A serine in an Asp-Ser-Leu motif, the usual attachment point for the phosphopantetheine arm, marks the site on this acyl carrier protein from Burkholderiaceae. Beyond it runs a largely hydrophobic helical face with acidic residues along its edges. The starting design, an 87-residue minibinder, laid its second and third helices against that face. All structures and binding outcomes here were computed, and none came from an assay.

Target sequence: MADREFIDAFAALLEVPAERITDSFVMAEEAVWDSLAFLSTIALIDTHYQRVVDPVAIQSVVTFGELKRLIHAVEV

Starting design: SRFEREVAELLELVEERIPRARSPLGLRVLEFAADNLEKGAPFLIRRVEETGSEEEAARSLSFLRKVVDDVLRLVERREERERRERQ

## Mutant 1: positions 29 and 36

The binder received leucine in place of Val29, which touched the target's Pro55, and leucine in place of Asn36, which hydrogen-bonded to the target's Ser35. Versus the starting design, this mutant was predicted to be a far weaker binder. Leu29 reached the target's Ile42 and Val52 as well, and Leu36 met Ser35 and Leu39 without a hydrogen bond. Binder Arg28, Leu74 and Arg78 lost packing. Crowding or the missing bond could have been responsible.

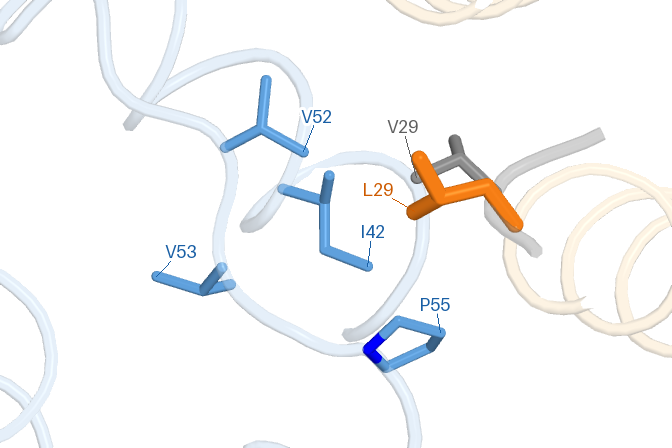
Leucine in place of Val29 near target Ile42, Val52 and Pro55, with the old side chain gray, the new one orange and the target blue. Only one of the repeated predictions is pictured each time, with dashes for its possible hydrogen bonds; the text goes by what most predictions agree on, which may be fewer bonds.

## Mutant 2: position 81

Glutamate went in place of binder Arg81, which touched the target's terminal Val76 and hydrogen-bonded to its backbone. With this mutation applied, binding was presumably maintained. Glu81 found no lasting partner, and binder Arg28 stopped packing against target Asp54, so both contacts looked dispensable. The starting design was kept.

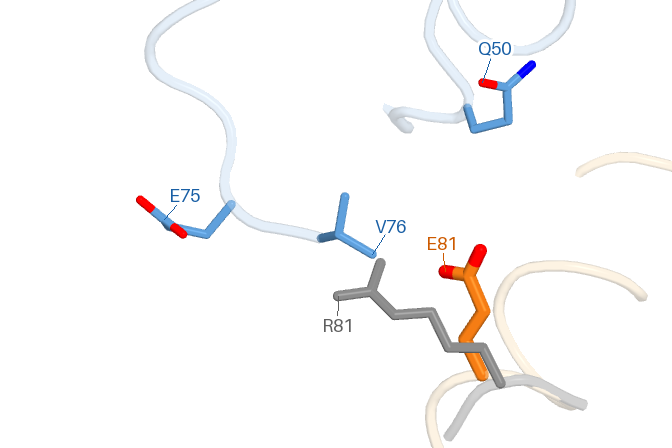
Glutamate in place of Arg81, with target Gln50, Glu75 and Val76.

## Mutant 3: position 74

Lysine went in place of binder Leu74, which lay against the target's Ile42, Asp46 and Val52. When it was put in, predicted affinity fell sharply, and the binder could no longer be placed reliably. Despite the nearby aspartate, burying a charge between two hydrophobic side chains was probably too costly.

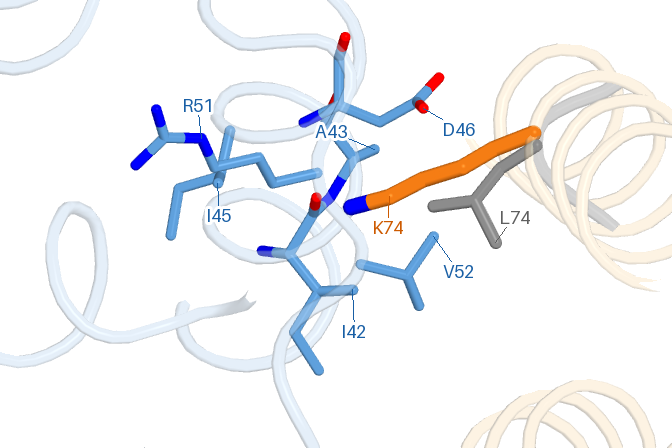
Lysine in place of Leu74, laid onto the earlier pose, with target Ile42, Asp46 and Val52.

## Mutant 4: position 33

The mutation was proline in place of Ala33, a residue of the binder's second helix that touched target Leu39. Versus the best design so far, the mutant was expected to be a much weaker binder. No trustworthy complex emerged. Proline cannot donate a backbone hydrogen bond and may have distorted the helix where it crossed the target.

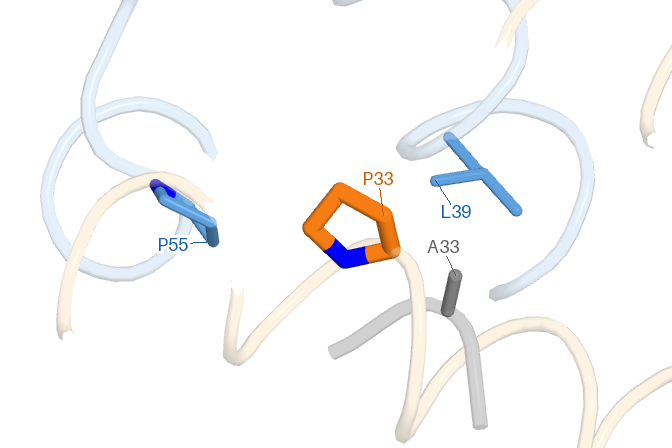
Proline in place of Ala33, laid onto the earlier pose, with target Leu39 and Pro55.

## Mutant 5: position 70

Threonine went in place of binder Asp70, which only grazed target Ala43. With it applied, binding was presumably greatly reduced. Thr70 settled against Ala43, while binder Arg28 lost its packing on target Asp54. That loss had been harmless in mutant 2, so the contacts did not explain the drop.

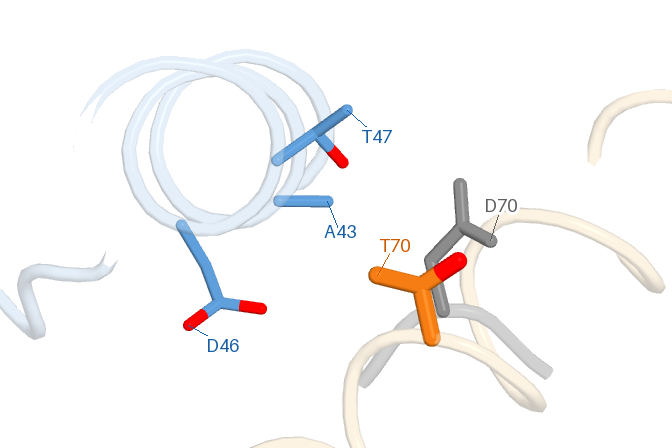
Threonine in place of Asp70, with target Ala43, Asp46 and Thr47.

## Mutant 6: position 36

The binder took aspartate in place of Asn36, the hydrogen-bond partner of target Ser35. With the aspartate in, predicted affinity held. Asp36 kept both the bond and the packing, probably because it matches asparagine in size and can also accept a hydrogen bond. The mutation was not carried forward.

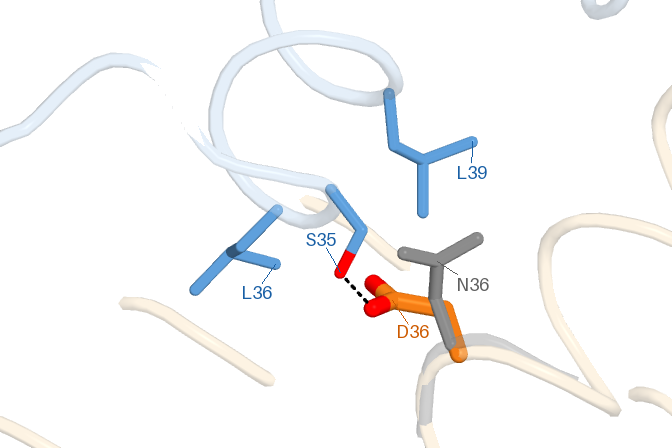
Aspartate in place of Asn36, with target Ser35, Leu36 and Leu39.

## Mutant 7: position 74

Isoleucine went in place of binder Leu74, beside target Ile42, Asp46 and Val52. Versus the best design so far, this was predicted to be the weaker binder. Ile74 kept those neighbors and added Ala43. Binder Arg73 gained a salt bridge to target Asp46, while binder Phe32 lost target Ile42. The same bulk in a different shape apparently fitted less well.

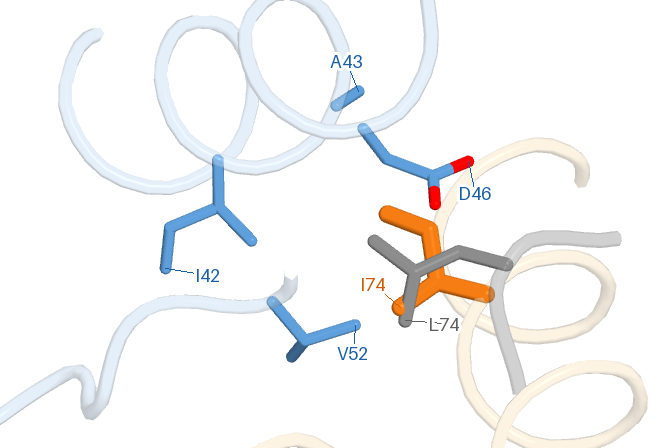
Isoleucine in place of Leu74, with target Ile42, Ala43, Asp46 and Val52.

## Mutant 8: positions 77 and 81

This mutant had alanine in place of binder Arg77, which formed a salt bridge with target Asp46, and proline in place of binder Arg81, which touched target Val76. With both applied, binding was presumably much reduced. Neither new residue held on to the target. Since Arg81's contacts had seemed expendable, the lost salt bridge or a proline-disrupted helix was the likelier cause.

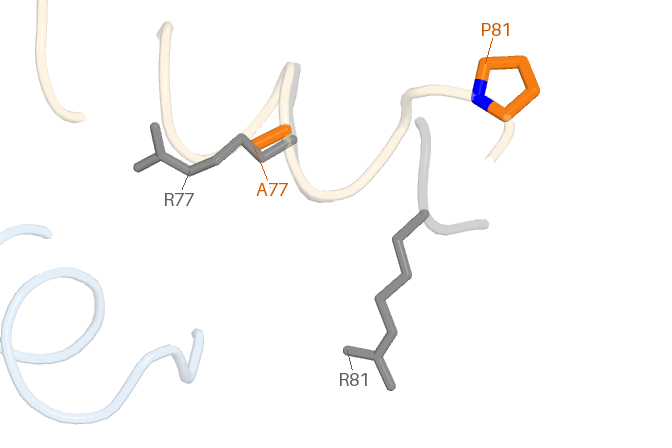
Alanine in place of Arg77 and proline in place of Arg81, with the old binder laid onto the new pose and no target residue close enough to draw.

## Mutant 9: positions 67 and 78

Methionine went in place of binder Val67, which touched target Leu39, and tyrosine in place of binder Arg78, which touched target Val52. When both were put in, predicted affinity fell. Met67 spread across the target's Leu36, Leu39 and Ser40, and Tyr78 stayed on Val52. Either residue may have been too bulky for its spot.

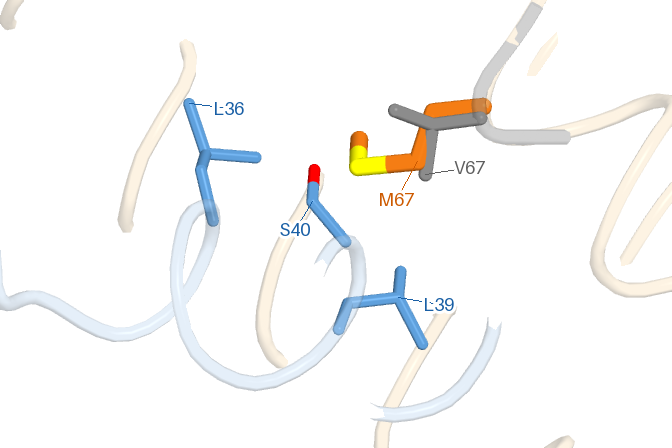
Methionine in place of Val67, with target Leu36, Leu39 and Ser40.

## Mutant 10: positions 25 and 70

The binder received methionine in place of Leu25, which rested on target Val52 and Asp54, and glutamate in place of Asp70, at the fringe of target Ala43. Versus the best design so far, the mutant was predicted to bind more weakly. Met25 kept the same partners, Glu70 leaned on Ala43, and binder Arg28 lost its packing on target Asp54. These small shifts singled out neither mutation.

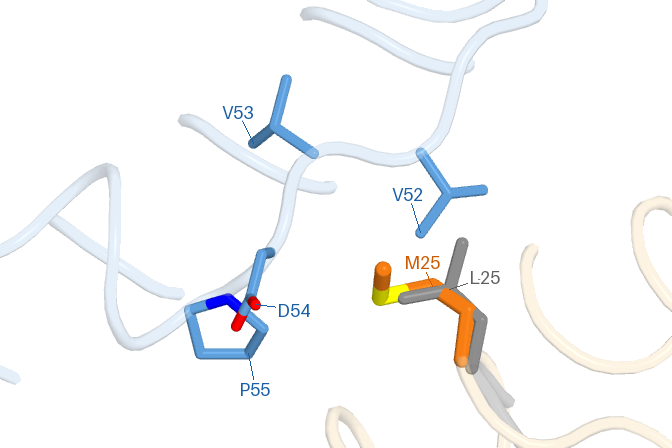
Methionine in place of Leu25, with target Val52, Val53, Asp54 and Pro55.

## Mutant 11: positions 33 and 77

Arginine went in place of binder Ala33, next to target Leu39, and glutamine in place of binder Arg77, the salt-bridge partner of target Asp46. With these applied, binding was presumably far weaker, and the binder's placement became uncertain. A long, charged residue may have been unable to fit against Leu39, and glutamine could not form a salt bridge. Either might have sufficed.

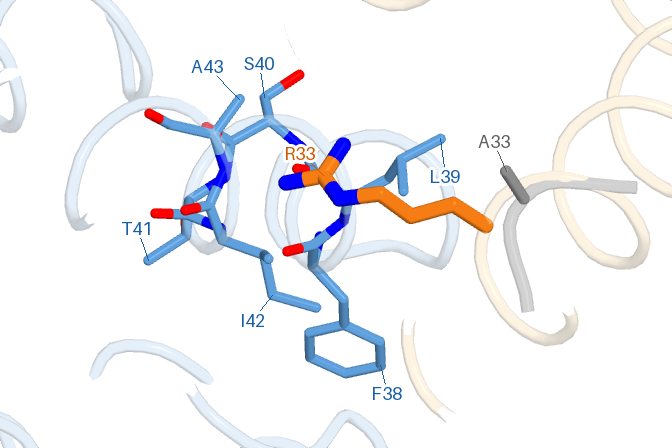
Arginine in place of Ala33, laid onto the earlier pose, with target Phe38, Leu39 and Ile42.

## Mutant 12: positions 36 and 64

This mutant combined aspartate in place of binder Asn36, bonded to target Ser35, with methionine in place of binder Leu64, which touched target Leu36. When both went in, predicted affinity stayed about level. Asp36 kept its bond, added one to the backbone of target Leu36, and touched Leu36 and Leu39, while Met64 only brushed Leu36. Small gains and losses may have canceled, and neither mutation was kept.

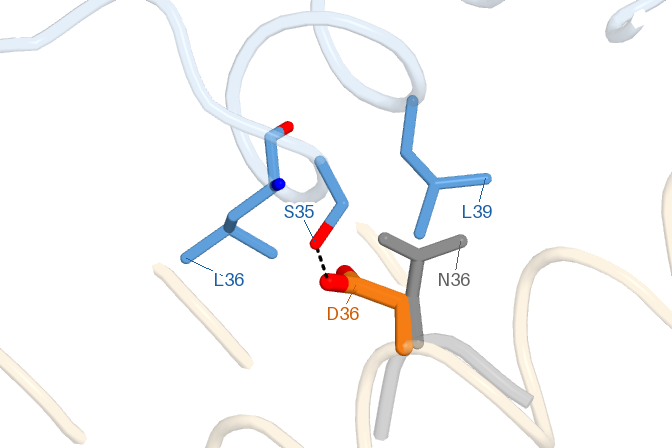
Aspartate in place of Asn36, with target Ser35, Leu36 and Leu39.

## Mutant 13: position 78

Histidine went in place of binder Arg78, which lay on target Val52. Versus the best design so far, this was expected to be an equally good binder. His78 still covered Val52, binder Arg81 gained a salt bridge to target Asp46, and binder Phe32 lost target Ile42. Position 78 apparently did not need arginine's charge. The starting design remained the reference.

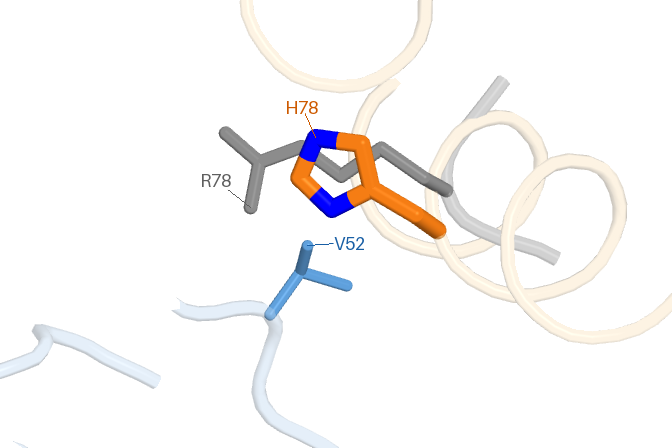
Histidine in place of Arg78, with target Val52.

## Mutant 14: position 70

Glutamate alone went in place of binder Asp70, which skimmed target Ala43. With it applied, binding was presumably reduced. Glu70 hardly reached Ala43 either, and binder Arg28 again lost its packing on target Asp54. This mutation could have accounted for mutant 10's decline, though the contacts did not reveal why aspartate was preferred.

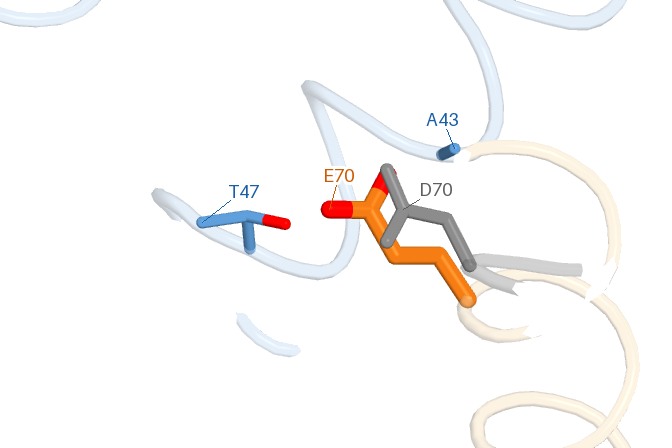
Glutamate in place of Asp70, with target Ala43 and Thr47.

## Mutant 15: position 74

The binder took methionine in place of Leu74, the neighbor of target Ile42, Asp46 and Val52. When it was put in, predicted affinity dropped. Met74 touched those residues plus Ala43, and binder Arg28 lost its packing on target Asp54. As with isoleucine, wider contact did not help, perhaps because space was tight.

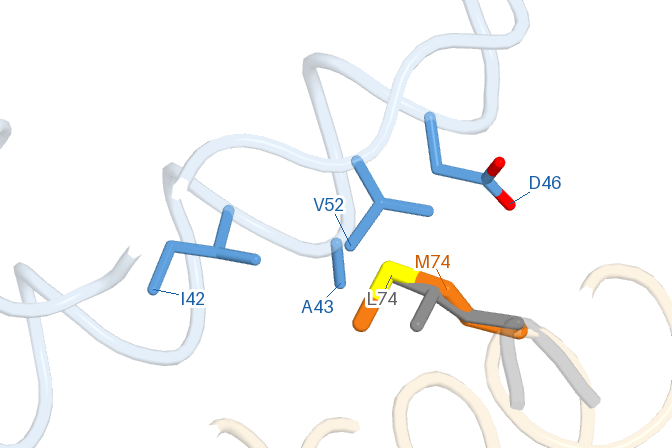
Methionine in place of Leu74, with target Ile42, Ala43, Asp46 and Val52.

## Mutant 16: position 74

Valine went in place of binder Leu74, against target Ile42, Asp46 and Val52. Versus the best design so far, this mutant was predicted to be the stronger binder, and valine was carried forward. Val74 touched Ala43, Asp46 and Val52, while both it and binder Phe32 were out of contact with target Ile42. Smaller than leucine, isoleucine or methionine, and uncharged unlike lysine, it may have let the helix sit more comfortably.

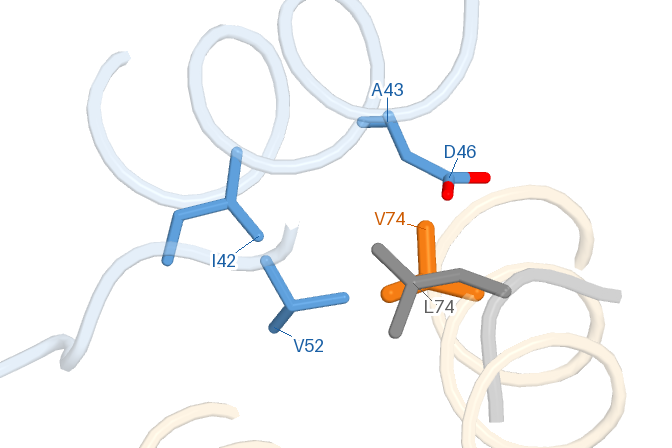
Valine in place of Leu74, with target Ile42, Ala43, Asp46 and Val52.

## Mutant 17: positions 42 and 43

On the Val74 design, alanine went in place of binder Pro42 and lysine in place of binder Phe43, neither of which had a lasting target contact. With both applied, binding was presumably enhanced, and both were kept. Lys43 formed a salt bridge with target Asp34, while Ala42 stayed clear of the target. Binder Phe32 regained target Ile42, binder Leu37 reached target Leu39, and binder Leu25 lost target Asp54. The new charge pair, a more regular helix without proline, or both may have helped.

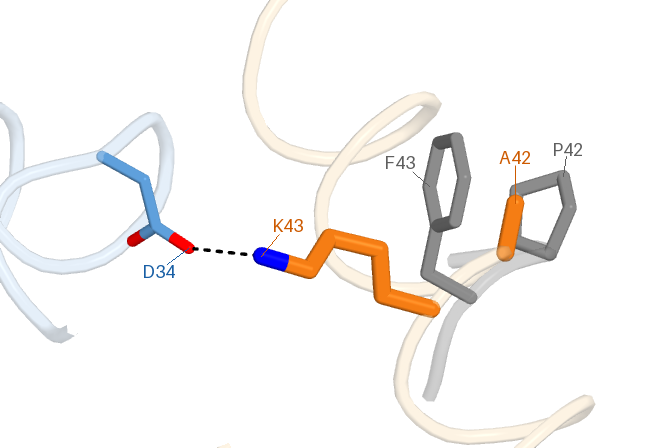
Lysine in place of Phe43 and alanine in place of Pro42, with target Asp34.

## What the target wanted

Mutant 17, carrying Ala42, Lys43 and Val74, was the best design overall. It was predicted to bind far better than the starting design, with a confidently modeled interface.

Final design: SRFEREVAELLELVEERIPRARSPLGLRVLEFAADNLEKGAAKLIRRVEETGSEEEAARSLSFLRKVVDDVLRVVERREERERRERQ

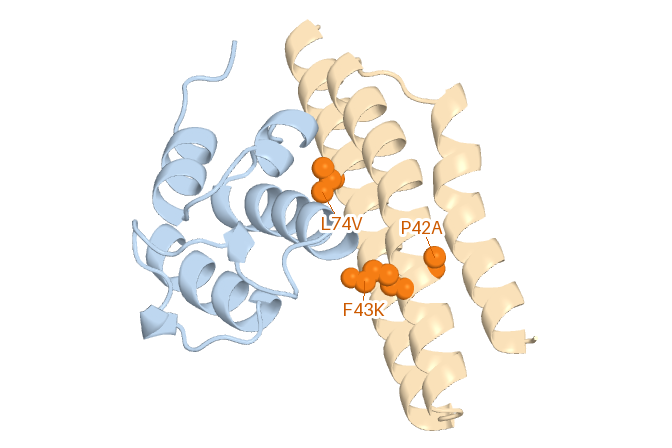
The final complex, with the target pale blue, the binder pale orange and the side chains that differ from the start as orange spheres.

The predictions favored a compact hydrophobic center. Target Leu39 was surrounded by binder Phe32, Ala33, Leu37, Val67 and Val71, with Phe32, which was never mutated, also reaching target Phe38, Ile42, Pro55 and Gln59. Binder Leu44, Phe63 and Leu64 covered target Leu36, while binder Leu25 and Val29 met target Val52 and Pro55 respectively. The clearest preference was for a small hydrophobic side chain at binder position 74, where valine beat leucine, and isoleucine, methionine and especially lysine fell short.

Around that center, the predictions favored polar partners: asparagine or aspartate at binder position 36 for target Ser35, and positive charges facing the target's acids, with Lys43 at Asp34 and Arg77 at Asp46. Support for those two charges came only from double mutants. Binder positions 78 and 81 were more forgiving, while position 70 did best as aspartate for reasons that remained unclear.

The changes to avoid, by these predictions, were proline within the contacting stretches of helix, long charged side chains in the hydrophobic center, and extra bulk at positions that were already packed. Touching more of the target was not, in itself, a sign of better predicted binding.